Interviewer: What is the target, and where does the binder sit?

Designer: It is a bacterial protein of the quercetin dioxygenase-like cupin family. A nanobody is modelled against a patch of its strands and loops. All structures and binding outcomes here are computed predictions, with no laboratory measurement behind them.

Interviewer: The target sequence is: MTEKGNVFAFAETTPVEVLDEVVSRQILTFNDEIMLVRVIARAPGQMGVPHSHPHTQITSVESGVFELTIGGRTERLKAGDSFYVPSGVHHGAVCIEPGVLVDVFTPMREDFVKPA

The starting nanobody is: QVQLQESGGGLVQTGGSLRLSCKASGRTFSILVMAWSRQAPGKQREFVASITADDGSTYYSGSVKGRFTVSRDNAKETVYLQMNDLKPEDSAVYYCAALVRRSGSSPSSPTFYWGRGTQVTVSS

Numbering each chain sequentially, without an antibody scheme, what holds them together?

Designer: Binder L32, V33, F47, Y59, L99, P110 and F112 cover a largely nonpolar surface around target P44, V94, I96 and P98. Binder R45, D54 and R101 form salt bridges to target E21, R76 and E67, respectively.

Interviewer: What does D55S+P107D do to the binder?

Designer: Neither D55 in CDR2 nor P107 in CDR3 has a steady partner. The candidate gives a predicted gain and becomes the running best. S55 grazes target E97, D107 grazes target G72 and T74, and binder L99 shifts from target G45 to V94. Removing a negative charge near E97 may help, but the changes are not separated.

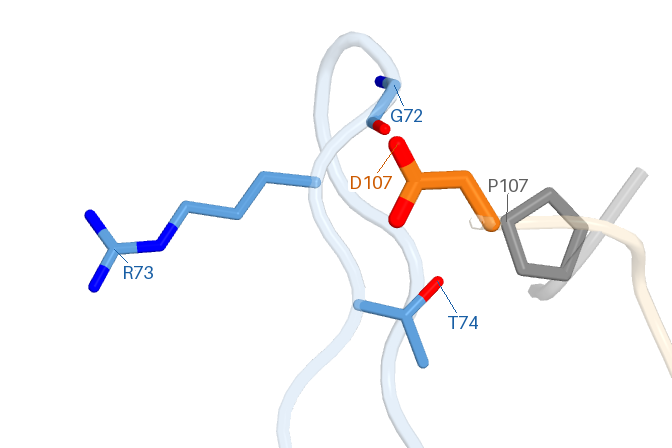
P107D by target G72, R73 and T74, with the old binder overlaid on the new pose, the old side chain gray, the new orange and target residues blue. Dashes in these pictures mark polar contacts in a single prediction; a bond that most other predictions lack is treated as absent in the text.

Interviewer: And S106R+F112M, in CDR3?

Designer: S106 has no stable contact, while F112 rests on target P44 and G45. This candidate is predicted to bind more tightly, so both changes stay. R106 remains unengaged, M112 keeps P44, and binder P110 gains a backbone hydrogen bond to target Q46, though binder L32 loosens from target I96. Flexible methionine may let the loop settle differently.

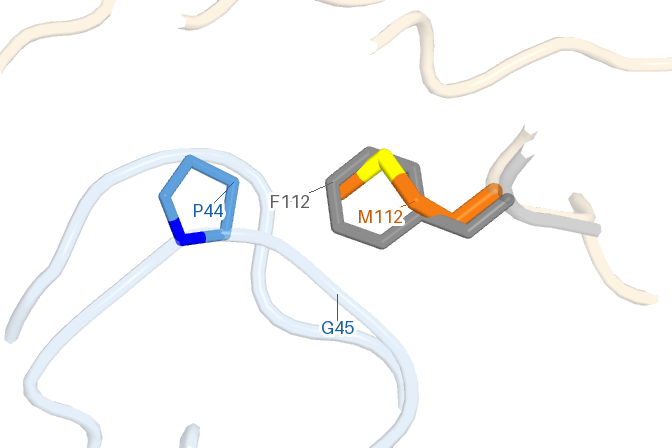
F112M beside target P44 and G45.

Interviewer: What about Y59L+L99A?

Designer: Y59 in CDR2 lies against target P98, and L99 in CDR3 against target V94. The predicted loss is large, and no reliable pose emerges. Shrinking both side chains plausibly removes too much nonpolar packing.

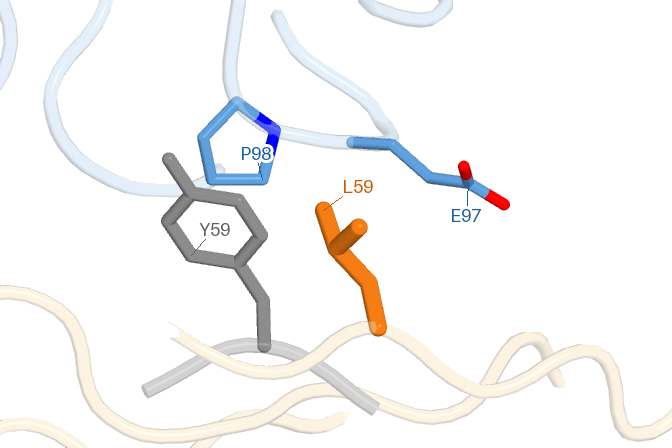
Y59L near target E97 and P98.

Interviewer: How does D54Q+Y59K fare?

Designer: In CDR2, D54 pairs with target R76 and Y59 covers target P98. The candidate is predicted to bind more weakly. Q54 only brushes R76, while K59 lies against target E97 and P98. The lost salt bridge may outweigh a new hydrogen bond from binder S57 to E97.

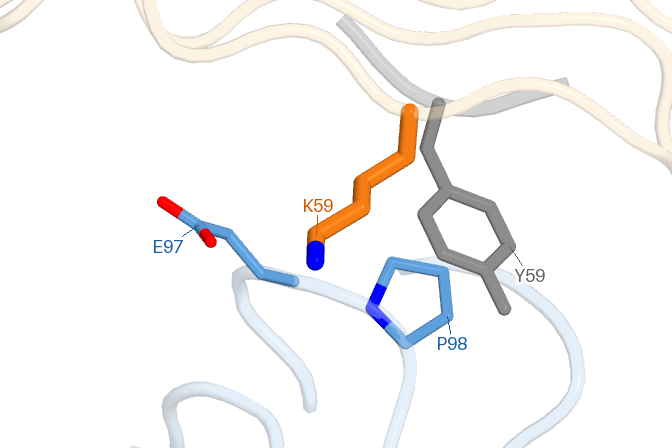
Y59K with target E97 and P98.

Interviewer: What happens with T52V+D107N?

Designer: T52 in CDR2 contacts target E97, and D107's backbone now hydrogen-bonds to target T74. Predicted binding is about the same, so the running best stands. Both contacts survive, which makes sense for a backbone bond that needs no side-chain charge.

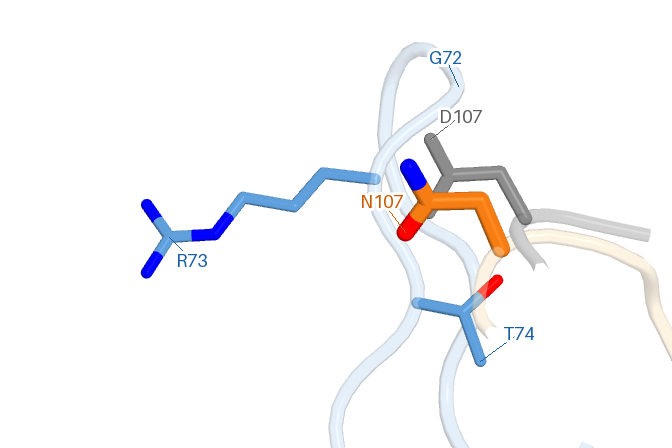
D107N alongside target G72, R73 and T74.

Interviewer: And L32D+D54W+S57Y+P110Y?

Designer: L32 in CDR1 skims target E67, R76 and I96, and S57 in CDR2 skims target E97. D54 pairs with R76, while P110 holds target Q46 and V94. A large predicted loss follows, without a trustworthy pose. Added bulk, a missing salt bridge and an acid near E67 could all contribute.

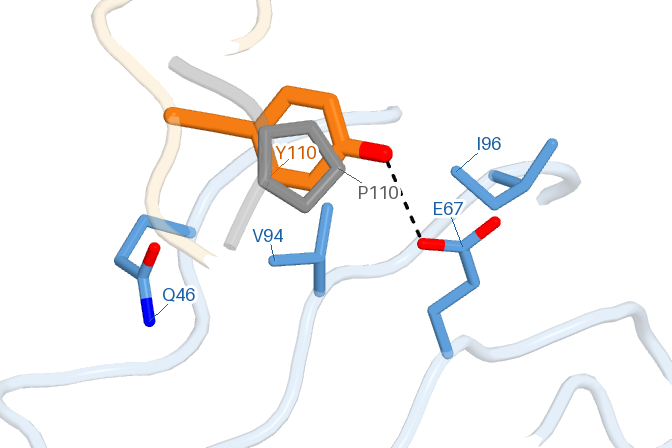
P110Y among target Q46, E67, V94 and I96.

Interviewer: What comes of S55G+M112Q?

Designer: S55 lightly touches target E97, and M112 sits on target P44. This candidate is predicted to bind far more weakly and cannot be placed with confidence. Glycine may loosen CDR2, and polar glutamine may suit the proline ring poorly.

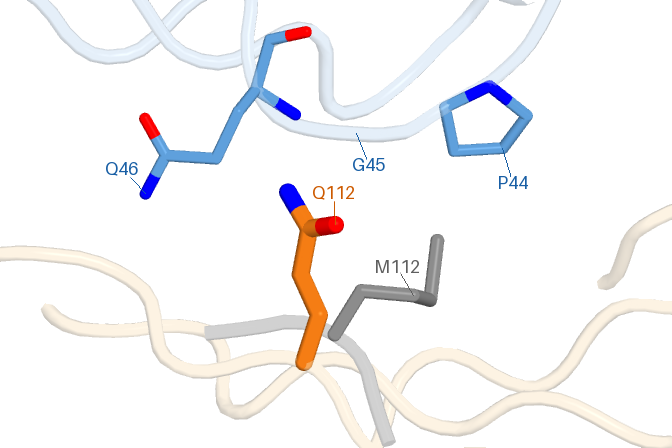
M112Q overlaid on the earlier pose, by target P44, G45 and Q46.

Interviewer: How about L99P+S109F?

Designer: Within CDR3, L99 presses on target V94, while S109 just reaches target Q46 and V94. The result is a large predicted loss. Yet P99 keeps V94, and F109 spreads over target P50, T69, H90, H91 and G92. The contacts do not explain this, although proline might strain the loop.

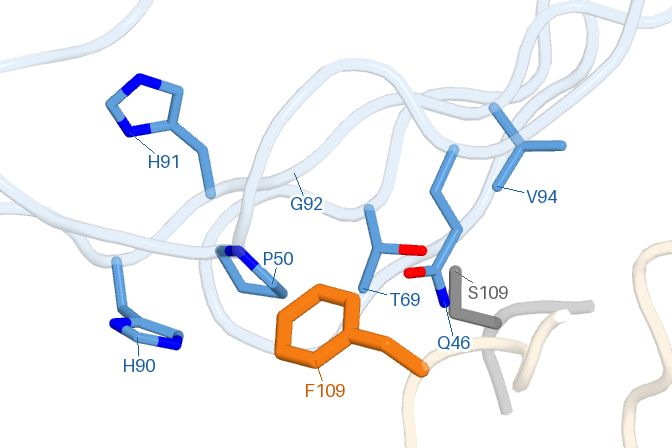
S109F amid target Q46, P50, T69, H90, H91, G92 and V94.

Interviewer: And T52V+S57N+V100A+S109I?

Designer: T52 rests on target E97, which S57 grazes. V100 in CDR3 has no steady partner, and S109 skims target Q46 and V94. A predicted gain makes this the running best. V52 adds target I96, N57 hydrogen-bonds to E97, A100 stays free, and I109 nestles against target P50, T69 and G92. Binder L32, L99 and D107 also gain packing. Broader nonpolar coverage probably helps, though no single change can take credit.

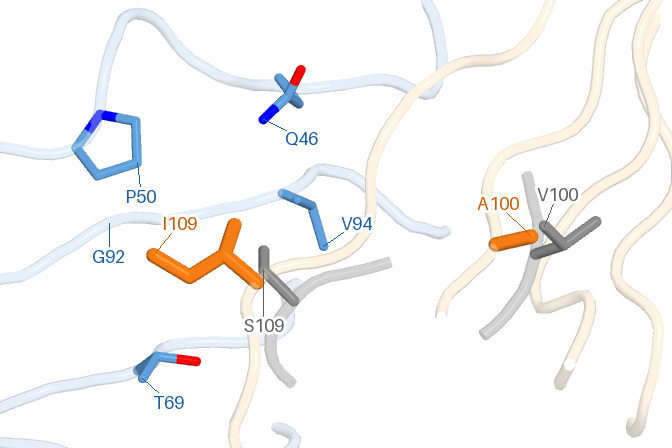
S109I+V100A with target Q46, P50, T69, G92 and V94.

Interviewer: What does A35R+R106K+S108T+P110H do?

Designer: A35 in CDR1 brushes target P44, and R106 and S108 in CDR3 brush target T74 and T69. P110 holds target Q46 and V94. The candidate is predicted to bind more weakly. R35 gains a salt bridge to target E21 and H110 a hydrogen bond to target E67, while K106 and T108 make little or no contact. Losing the proline's contacts, and hydrogen bonds from binder D107 to T74, may cost more than those additions supply.

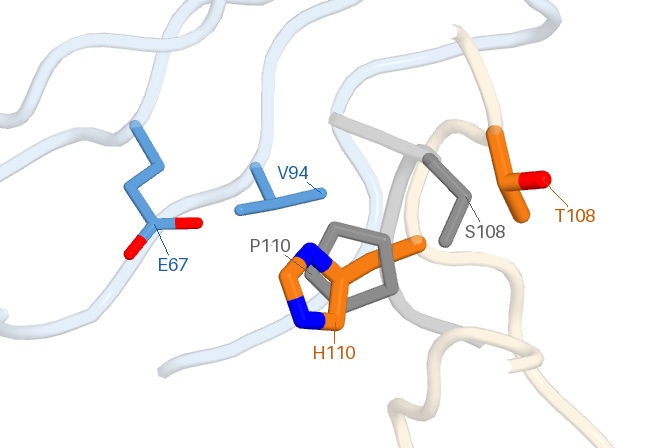
P110H+S108T with target E67 and V94.

Interviewer: What about R102P+T111E, in CDR3?

Designer: R102 has no lasting contact, and T111 skims target Q46. Predicted binding hardly moves, and neither change is kept. P102 stays unengaged and E111 leans on Q46, apparently adding little.

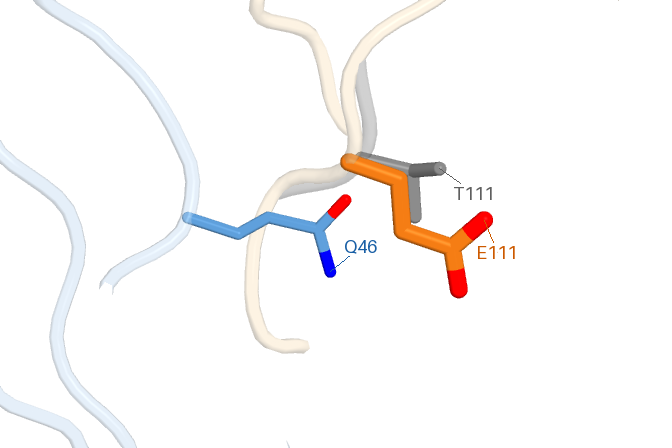
T111E beside target Q46.

Interviewer: And N57T+S108T?

Designer: N57 hydrogen-bonds to target E97, and S108 grazes target T69. The prediction is essentially level, leaving the running best in place. T57 rests against E97, and T108 brushes target T69 and T74. Binder positions 57 and 59 both lose their hydrogen bonds to E97, suggesting those bonds are dispensable.

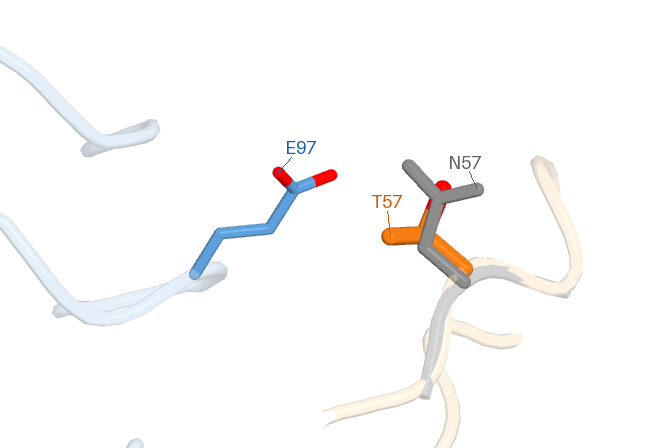
N57T next to target E97.

Interviewer: How does R101Q+D107R fare?

Designer: R101 in CDR3 pairs with target E67, while D107 contacts target G72 and hydrogen-bonds to target T74. This is a predicted loss. Q101 hydrogen-bonds to E67, and R107 takes over the salt bridge but approaches target R76. Repulsion there and the missing T74 bonds are plausible causes.

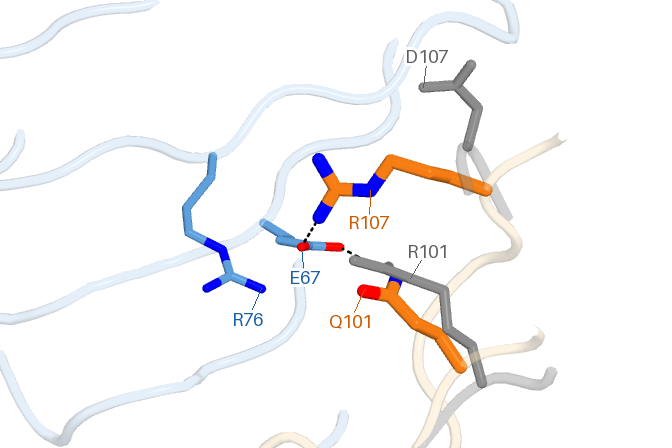
R101Q+D107R by target E67 and R76, with the old binder overlaid on the new pose.

Interviewer: What happens with V33Q+D54S+S108G+I109V?

Designer: V33 in CDR1 covers target P44 and I96, and D54 pairs with target R76. S108 skims target T69, while I109 covers target P50, T69 and G92. The candidate is predicted to bind much more weakly, with no dependable pose. It may suffer from placing a polar group on nonpolar surface while giving up a salt bridge.

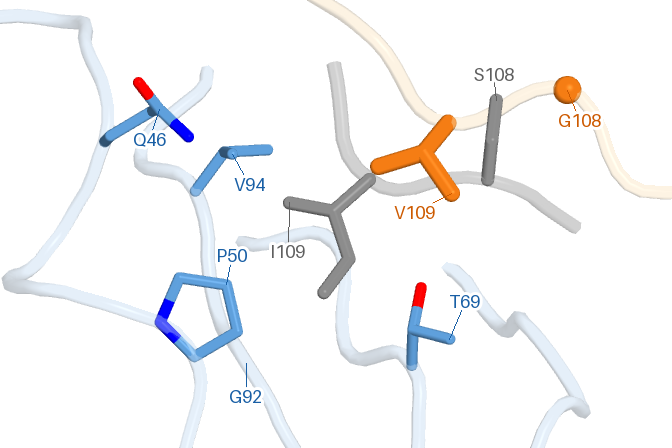
S108G+I109V overlaid on the earlier pose, by target Q46, P50, T69, G92 and V94.

Interviewer: And S50P+D54N+N57T+P110S?

Designer: In CDR2, S50, D54 and N57 meet target P44, R76 and E97, respectively. P110 holds target Q46 and V94. The predicted loss is large and the pose uncertain. Since N57T is tolerated alongside S108T, suspicion falls on the lost charge, the new proline or the removed one.

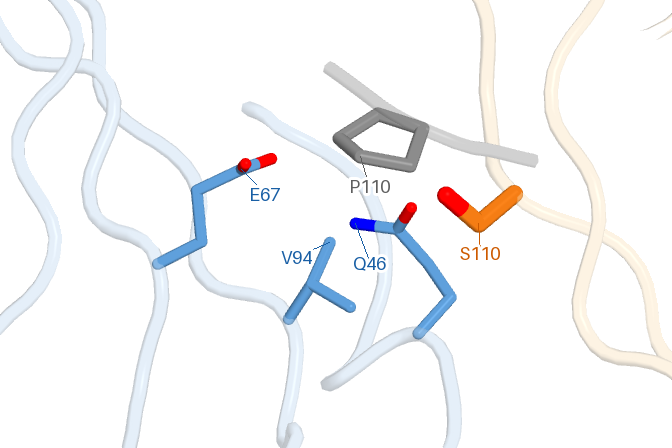
P110S near target Q46, E67 and V94.

Interviewer: What about S50A+Y59N+S108N+P110E?

Designer: S50 touches target P44, Y59 engages target E97 and P98, S108 grazes target T69, and P110 holds target Q46 and V94. This brings a large predicted loss. A50, N59 and E110 keep most of those contacts, but N108 is unengaged and E110 sits near acidic target E67. Binder L99 and D107 also lose contacts, so repulsion may be unsettling CDR3.

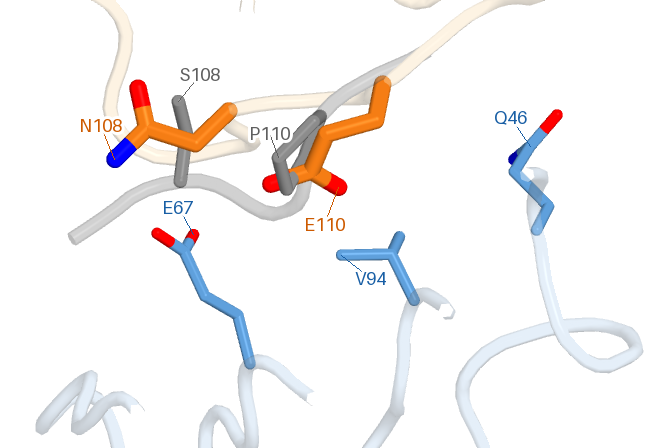
P110E+S108N with target Q46, E67 and V94.

Interviewer: Which design is best overall?

Designer: The one carrying T52V+D55S+S57N+V100A+S106R+P107D+S109I+F112M. It is predicted to bind far more tightly than the start, with a confidently modelled interface.

Its sequence is: QVQLQESGGGLVQTGGSLRLSCKASGRTFSILVMAWSRQAPGKQREFVASIVADSGNTYYSGSVKGRFTVSRDNAKETVYLQMNDLKPEDSAVYYCAALARRSGSRDSIPTMYWGRGTQVTVSS

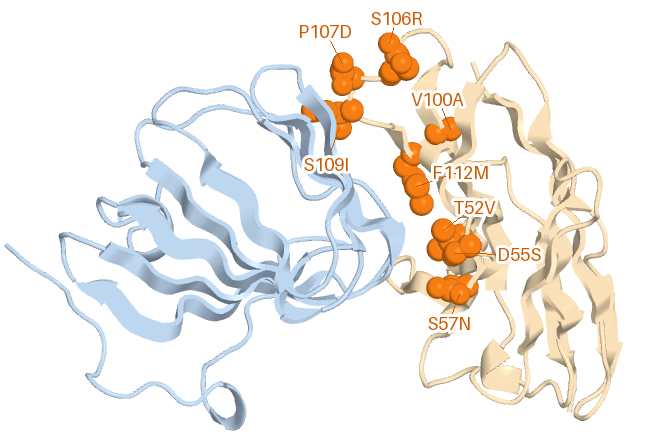
The final complex, with the target pale blue, the binder pale orange and side chains differing from the start as orange spheres.

Interviewer: So what does this target want from a binder?

Designer: The predictions favor nonpolar side chains at binder L32, V33, F47, V52, L99, P110 and M112, over the surface around target P44, G45, V94 and I96. They also favor aromatic Y59 on target P98 and branched I109 beside target P50 and T69. Around that packing, binder R45, D54 and R101 complement target E21, R76 and E67, and binder D107 hydrogen-bonds to target T74. Binder positions 57, 102, 108 and 111 look more tolerant.

Because the changes come in groups, individual roles remain inferences. Still, every candidate replacing binder D54, Y59, L99 or P110 shows a predicted loss. The predictions favor keeping those residues, and avoiding both polar replacements on the nonpolar patch and like charges beside target E67 or R76.